Side-chain edits in a nanobody against RNA polymerase subunit M

The target is DNA-directed RNA polymerase subunit M from Sulfolobaceae, or possibly one domain of it: MKKGSRLAVIVKSDKLYAICVFRGIFIEKIFFELEEKAVREKFYNSSVVGEVKDISSDKEKEEYCKSILEKIERKLNKLLMK

The starting binder is a nanobody: QVQLQESGGGLVQAGGSLRLSCTYSGQTSSLFAVGWFRQAPGKERETVATIFINLGIIQYADAVKGRFTISRDNAKDTVYLEMNSLKPEDTAVYYCASHDFYSDNDEYDNWGQGTQVTVSS

Predicted structure:
């Protein structure tokens, strides 16, 4: 597979952790969980790992990934039973 | 769009059990939540149980806690509602509904046709 064509970052919101897998500037796949260990397990057990060996630091991609995670968290908060 | 189909409803005696199935198809990769809802004649539709597909969070209405169990089978694209210790007041049309996490609204917006559950005394 083309090494360096995909990059993964990890981010956190108030309640959730996410790993976003990028192809270029676009998110190809997002994993999210309530706990960091769980999101890492989901990422490392996925078929995507064969093409992305590890999680990287990238400030712009982290900021974008976090904005997406925050939208997901707002949906969670609105759909939870009160 | 996601298509939902319920099955497993029927007539059962009080104290009995049923398992409902909600099979989802179509554009399911971004499915965020599936819920079971019910509506008895002359009543407002109410939430029974929900499952957040990615997160695994499960919630139950107080009226069904300890009697109903929601679960899913990823291989079959199906969410189940196992209903035990059924009571006449559980009689209703049961619906499954879903929410996609890329949707711009925060409502359950894909609904099945419903399946009748009737609990006789």
């Amino acid at each position: 597979m083309k090494k360096g064509s995909r990059l993964a970052v990890i981010v956190k919101s108030d309640k959730l952790y996410a790993i976003c897998v990028f192809r270029g500037i676009f998110i190809e796949k997002i994993f999210f969980e309530l706990e960091e260990k769980a999101v890492r397990e989901k990422f490392y057990n996925s078929s995507v790992v064969g093409e992305v060996k590890d999680i990287s630091s990238d400030k712009e991609k982290e900021e974008y990934c976090k904005s997406i995670l925050e939208k997901i968290e707002r949906k969670l908060n609105k759909l939870l039973m009160k | 769009q996601v298509q939902l189909q319920e099955s497993g409803g029927g007539l059962v005696q009080a104290g009995g059990s049923l398992r409902l199935s909600c099979t989802y198809s179509g554009q399911t990769s971004s499915l965020f939540a599936v819920g079971w809802f019910r509506q008895a004649p002359g009543k407002e539709r109410e939430t029974v149980a929900t499952i957040f597909i990615n997160l695994g969070i499960i919630q139950y209405a107080d009226a069904v806690k300890g009697r109903f169990t929601i679960s899913r089978d990823n291989a079959k694209d199906t969410v189940y509602l196992e209903m035990n210790s059924l009571k006449p007041e559980d009689t209703a049309v049961y619906y499954c509904a879903s929410h996609d996490f890329y949707s711009d609204n925060d409502e359950y917006d894909n609904w099945g046709q419903g399946t009748q559950v009737t609990v006789s005394s």

The site combines a target helix bearing I72, K75, L76, K78 and L79, the adjoining L80 and M81, and a strand bearing F32 and E33, along with L16, L34 and K42. Numbering is sequential along each chain and follows no antibody scheme, and both chains have an F32. All structures and outcomes here are computed predictions, untested in the laboratory. Each mutant is made from the running best, initially the starting binder, and compared with it.

Q: In the binder's CDR2, F52 rests on target L76, L79 and L80, while N54 touches target F32 and has a backbone hydrogen bond to K42. What does F52T/N54H do?

A: It is predicted to bind far more weakly, and no reliable complex emerges. Threonine is probably too small to cover the leucines, although the histidine may also contribute.

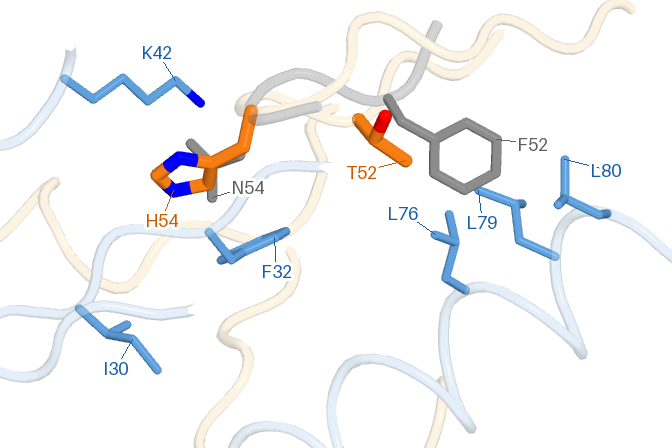
F52T and N54H, with old side chains gray, new ones orange, and target residues including F32, K42, L76, L79 and L80 blue. Each close-up shows one of several predicted models, with close polar atoms joined by dashes; the description keeps to bonds found in a majority of the models.

Q: In CDR3, F101 touches target F32, and D106 forms salt bridges with target K75 and K78. How does F101M/D106N fare?

A: Predicted binding is about the same, so the starting design stays. M101 still meets target F32, and N106 lies against K78 without the salt bridges. These may add little here, unless the methionine offsets their loss.

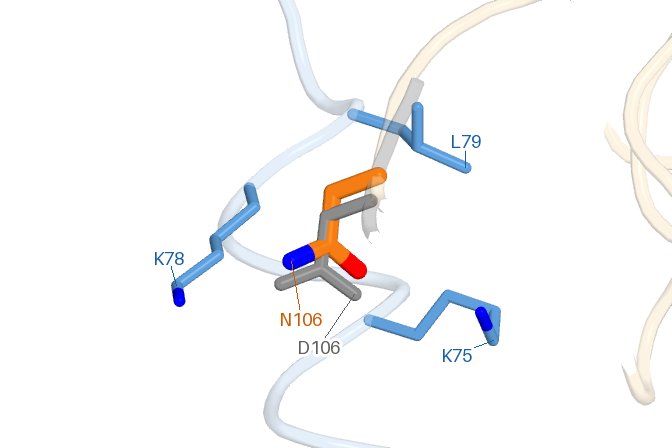
D106N beside target K75, K78 and L79.

Q: F52Y/N105L alters the ring on the target's leucines and a CDR3 residue whose backbone bonds to target K75. What follows?

A: The pair is predicted to diminish binding greatly, leaving no dependable pose. Tyrosine's hydroxyl may be costly to bury among leucines, but its effect cannot be separated from N105L.

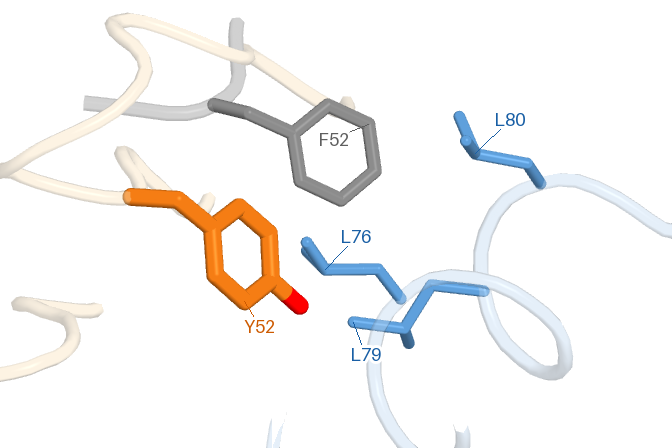
F52Y beside target L76, L79 and L80.

Q: Binder F32, in CDR1, nestles among target F32, I72, K75, L76 and L79, while T50 in CDR2 only grazes target M81. What about F32D/T50V?

A: Much weaker binding is predicted, with the binder's placement uncertain. The likeliest cause is trading a broad ring for a small charged group in largely hydrophobic surroundings.

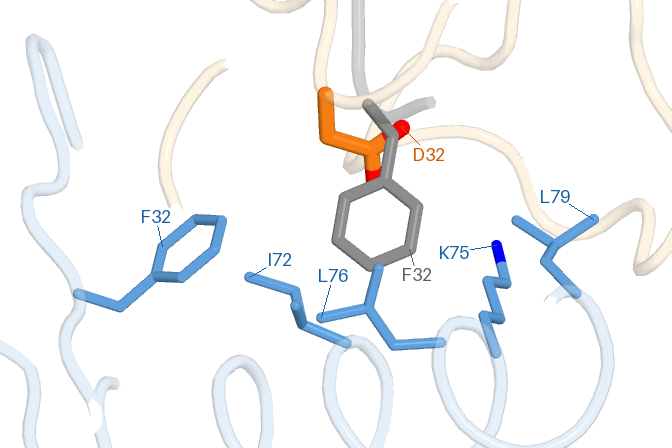
Binder F32D among target F32, I72, K75, L76 and L79.

Q: In CDR3, H99 hydrogen-bonds to target K75 and touches L79, and the S103 backbone bonds to the same lysine. What comes of H99D/S103D?

A: Predicted binding hardly changes, and neither edit is kept. Both aspartates form salt bridges with target K75, and binder D104 gains one with K71, while binder I57 loses target L76. The cost of stripping water from the charges may cancel their attraction.

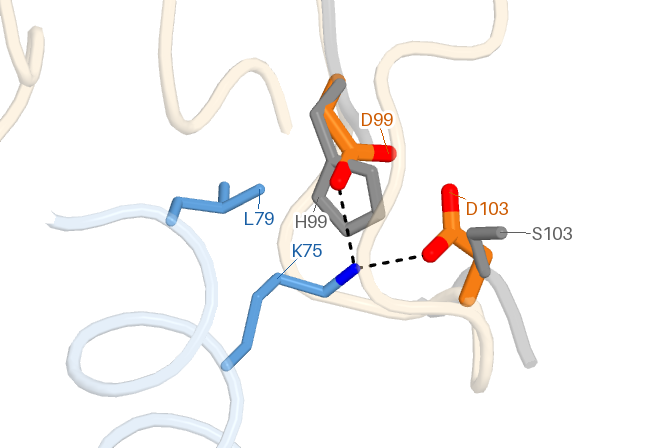
H99D and S103D with target K75 and L79.

Q: Binder F101 lies on target F32, and D106 pairs with target K75 and K78. What happens with F101I/D106Y?

A: This mutant is predicted to bind more tightly and becomes the running best. I101 reaches target I72 as well as F32. Y106 hydrogen-bonds to target R74 and lies along R74, K75 and K78. Broader packing plausibly outweighs the lost salt bridges, though either edit could be responsible.

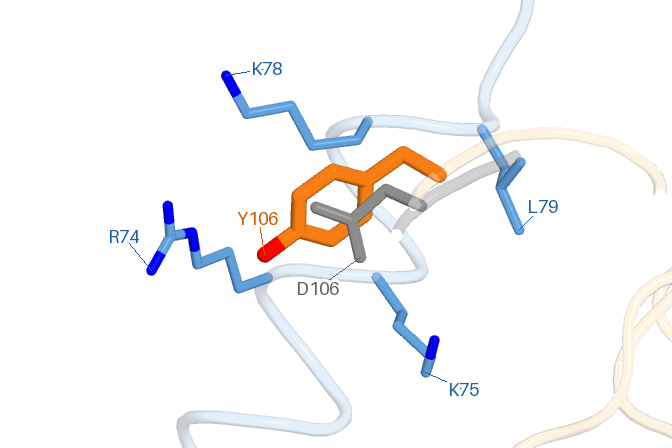
D106Y beside target R74, K75, K78 and L79.

Q: Binder F52 covers the target's leucines, and Y106 now lies along target R74, K75 and K78. How does F52Y/Y106S compare?

A: It is predicted to bind much more weakly, with no trustworthy pose. Serine cannot match tyrosine's surface, but F52Y has now fared badly with different partners, which casts suspicion on its hydroxyl.

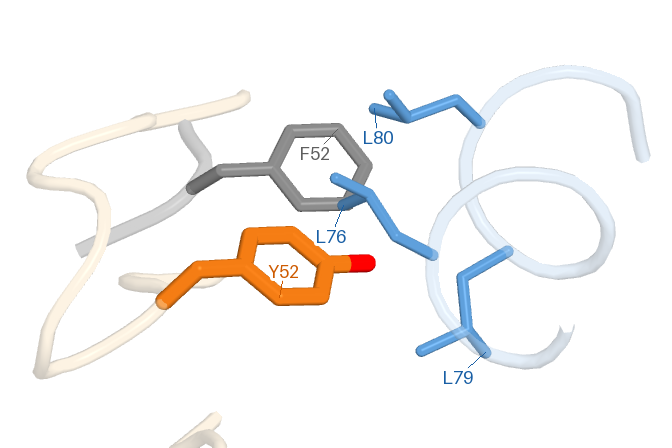
F52Y with target L76, L79 and L80.

Q: Q59 in CDR2 touches target L80 and M81 and hydrogen-bonds to the M81 backbone. Binder I101 meets target F32 and I72. What does Q59I/I101Y do?

A: Predicted binding falls sharply, and the complex is unresolved. Isoleucine cannot supply glutamine's hydrogen bond, and tyrosine may fit poorly at 101. Either could explain the loss.

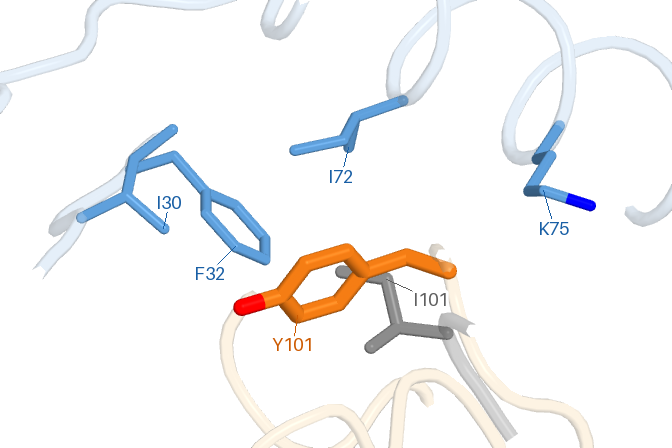
I101Y near target I30, F32, I72 and K75.

Q: Binder F32 sits between the target's strand and helix, and Y108 in CDR3 touches target L79. What is the effect of F32W/Y108P?

A: These edits are predicted to diminish binding severely, and no convincing arrangement is found. Tryptophan may be too bulky, while proline removes an aromatic contact and could distort the loop.

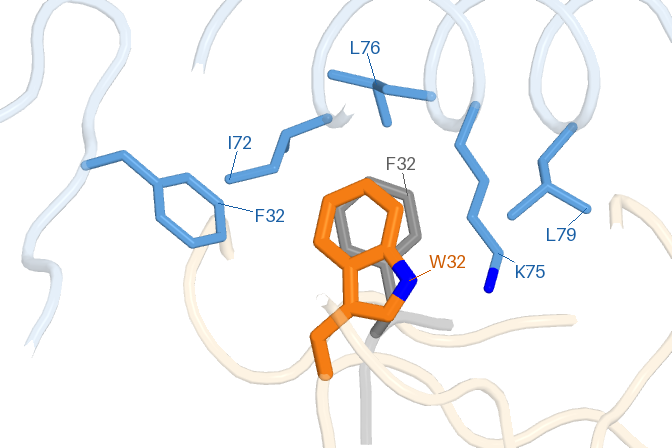
Binder F32W among target F32, I72, K75, L76 and L79.

Q: F32L/S103G changes that same binder ring and the serine whose backbone bonds to target K75. What results?

A: The mutant is predicted to bind more weakly. L32 retains target F32 and K75 but loses I72, L76 and L79, and binder I57 leaves target L34 and L76. G103 keeps its backbone bond. CDR3 gains polar contacts, but they apparently cannot replace the missing hydrophobic packing.

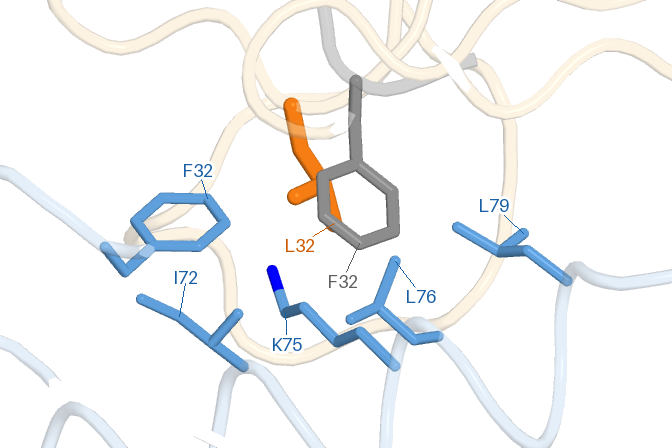
Binder F32L among target F32, I72, K75, L76 and L79.

Q: Binder Q59 hydrogen-bonds to the backbone of target M81, and H99 to target K75. How does Q59Y/H99Y fare?

A: It is predicted to diminish binding. Y59 merely brushes target L80, and Y99 contacts target K75 and L79 without a hydrogen bond. Binder T47 loses target M81, and a backbone bond to K75 shifts from binder N105 to I101. The larger rings seem unable to reproduce the original bonding geometry.

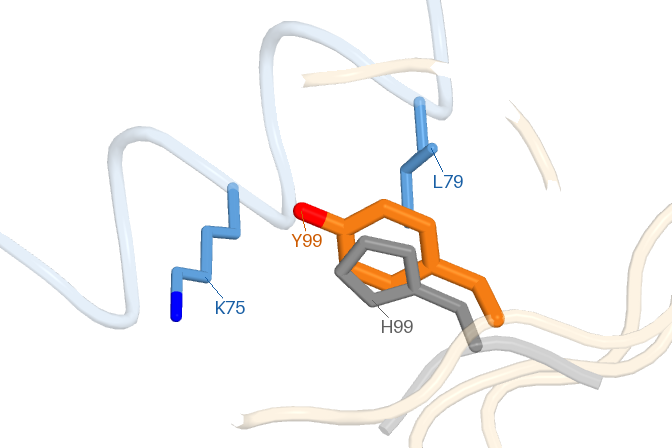
H99Y beside target K75 and L79.

Q: Binder I101 touches target F32 and I72, while Y106 covers target R74, K75 and K78. What about I101F/Y106R?

A: A large drop in binding is predicted. F101 meets target I30 and F32 but not I72, R106 finds no lasting partner, and N105 loses its bond to target K75. Since the starting design also has F101, repulsion between arginine and the positive helix is the stronger suspect.

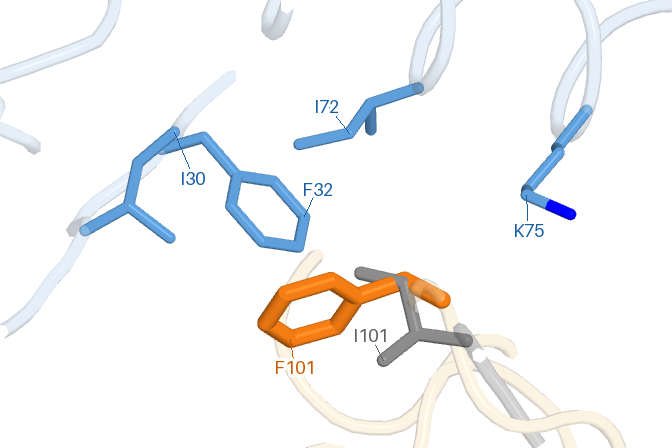
I101F near target I30, F32, I72 and K75.

Q: T50I/I101D changes the binder residue that skims target M81 and the one against target F32 and I72. What happens?

A: The mutant is predicted to bind far more weakly and has no well-defined pose. Aspartate probably suits those nonpolar neighbours poorly, though crowding at 50 is also possible.

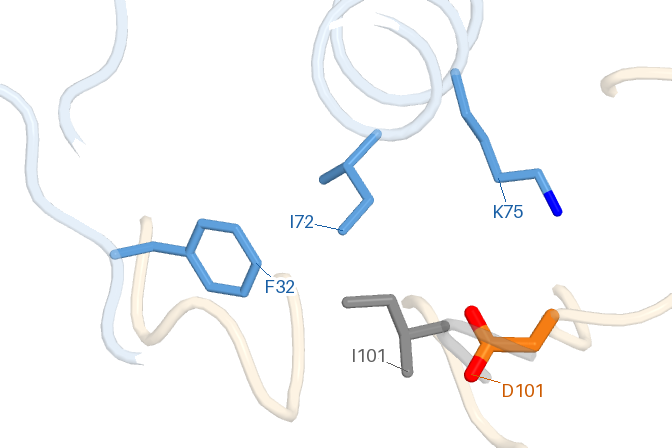
I101D beside target F32, I72 and K75.

Q: Binder F32 contacts the target's strand and helix, and S103 has a backbone bond to target K75. What does F32Y/S103D bring?

A: It is predicted to diminish binding greatly, with no reliable contacts to inspect. S103D is tolerated alongside H99D, so the likelier problem is tyrosine's hydroxyl in a snug hydrophobic site.

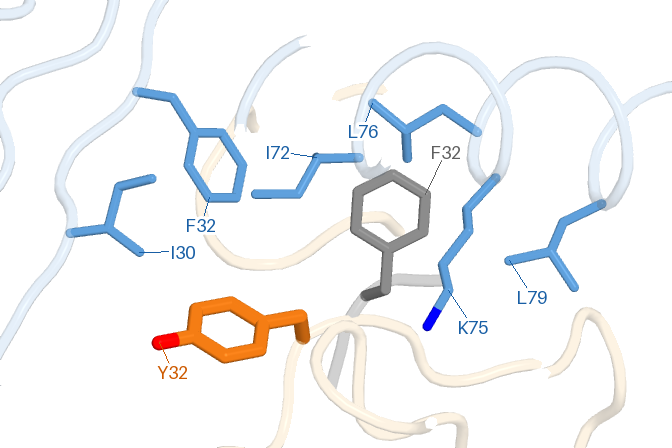
Binder F32Y among target I30, F32, I72, K75, L76 and L79.

Q: Binder I101 rests on target F32 and I72, and S103 bonds to target K75. How does I101L/S103R compare?

A: The pair is predicted to boost binding and is carried forward. L101 touches the same residues, and R103 keeps the backbone bond. The contacts do not explain the gain or show which edit provides it.

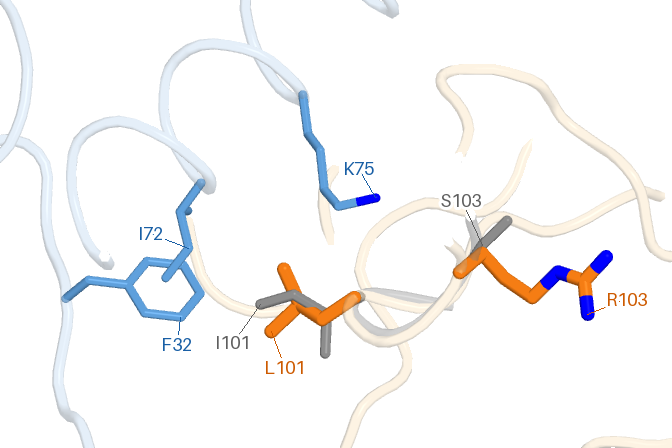
I101L and S103R with target F32, I72 and K75.

Q: Binder F52 spans target L76, L79 and L80, and the R103 backbone bonds to target K75. What follows from F52L/R103S?

A: This mutant is predicted to bind much more weakly. L52 reaches only target L80, binder T47 loses target M81, and the Q59 hydrogen bond moves to the backbone of target L80. S103 keeps its bond and is tolerated in earlier designs, so losing the ring probably matters most.

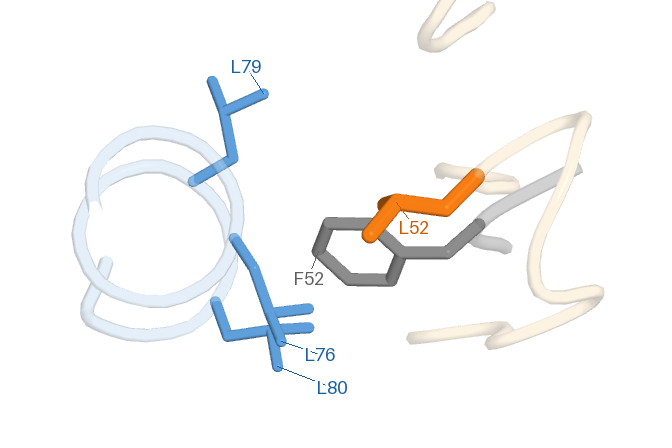
F52L beside target L76, L79 and L80.

Q: In CDR3, D100 makes only glancing contact with target K75, while Y106 lies against target R74, K75 and K78. What does D100S/Y106D do?

A: It is predicted to bind more tightly and becomes the running best. S100 remains peripheral, while D106 keeps those packing partners and forms salt bridges with target R74 and K75. In the starting design it pairs with K75 and K78, so the edited loop may present it differently. D100S could also contribute.

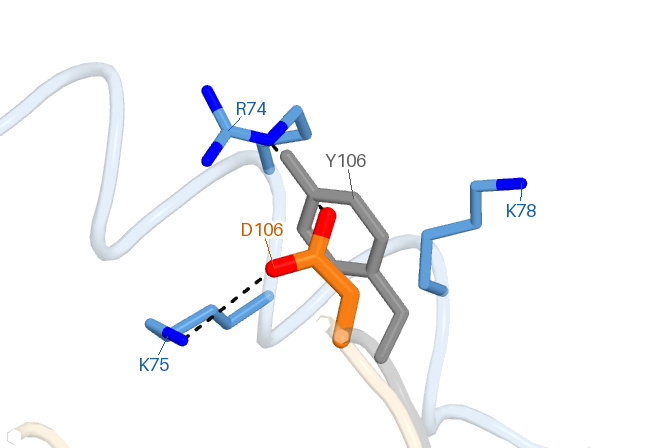
Y106D beside target R74, K75 and K78.

Q: L55 in CDR2 fits against target L16, F32, E33 and L76, and binder N105 has a backbone bond to target K75. How does L55F/N105D fare?

A: Far weaker binding is predicted, without a settled pose. Phenylalanine may overfill the leucine's space, although the new charge at 105 cannot be excluded.

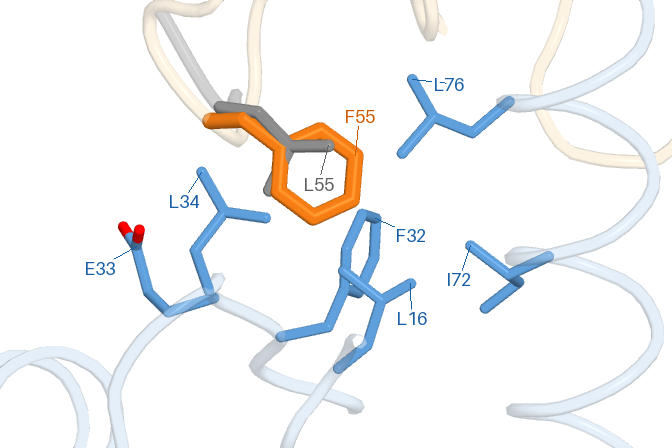
L55F among target L16, F32, E33, L34, I72 and L76.

Q: Binder T50 lightly touches target M81, and I57 in CDR2 leans on target L34. What comes of T50Y/I57M?

A: The edits are predicted to diminish binding steeply, and the binder cannot be placed with confidence. Tyrosine may crowd its neighbours, or flexible methionine may pack less well than isoleucine.

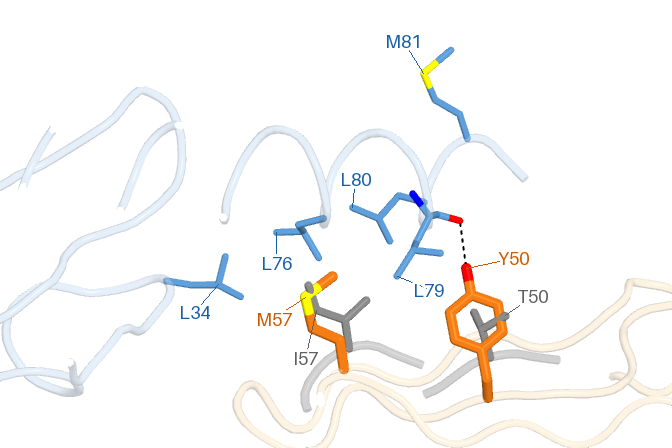
T50Y and I57M with target L34, L76, L79, L80 and M81.

The overall best design carries D100S/F101L/S103R relative to the start, with position 106 back at aspartate, and is predicted to bind far more tightly than the starting binder: QVQLQESGGGLVQAGGSLRLSCTYSGQTSSLFAVGWFRQAPGKERETVATIFINLGIIQYADAVKGRFTISRDNAKDTVYLEMNSLKPEDTAVYYCASHSLYRDNDEYDNWGQGTQVTVSS

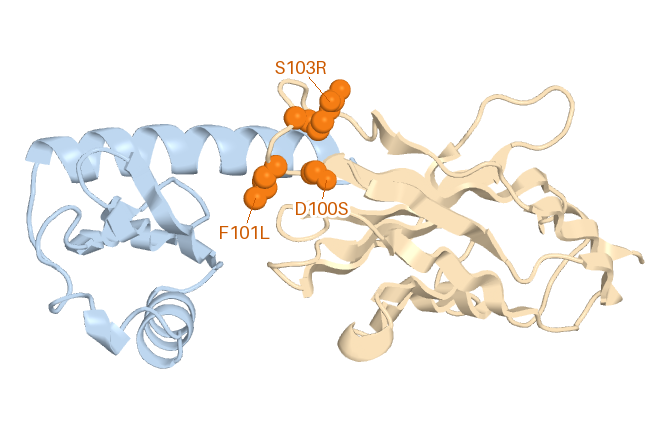
The whole final complex, with the target pale blue, the binder pale orange and side chains that differ from the start as orange spheres.

Against this target, the predictions favor a closely fitted hydrophobic centre. Binder F32 spans the target's strand and helix, and F52 covers target L76, L79 and L80. Every mutant replacing either phenylalanine fares worse, even with leucine or tyrosine. Binder L55, I57 and Y108 extend this surface, and the improved designs have leucine or isoleucine at 101, against target F32 and I72.

Around that centre, the predictions favor keeping the hydrogen bonds from Q59 to the backbone of target M81 and from H99 to target K75. Binder positions 103 and 105 hold that lysine through their backbones, and 103 accepts arginine. Position 106 faces the target's positive R74, K75 and K78 and suits aspartate or tyrosine, depending on the rest of the loop, but extra salt bridges alone do not assure a gain.

The edits to avoid appear to be charge at 32 or 101, changed ring size or added hydroxyls at 32 and 52, arginine at 106, and extra bulk at 50 or 55. Because the edits come in pairs, each preference for a single position remains an inference.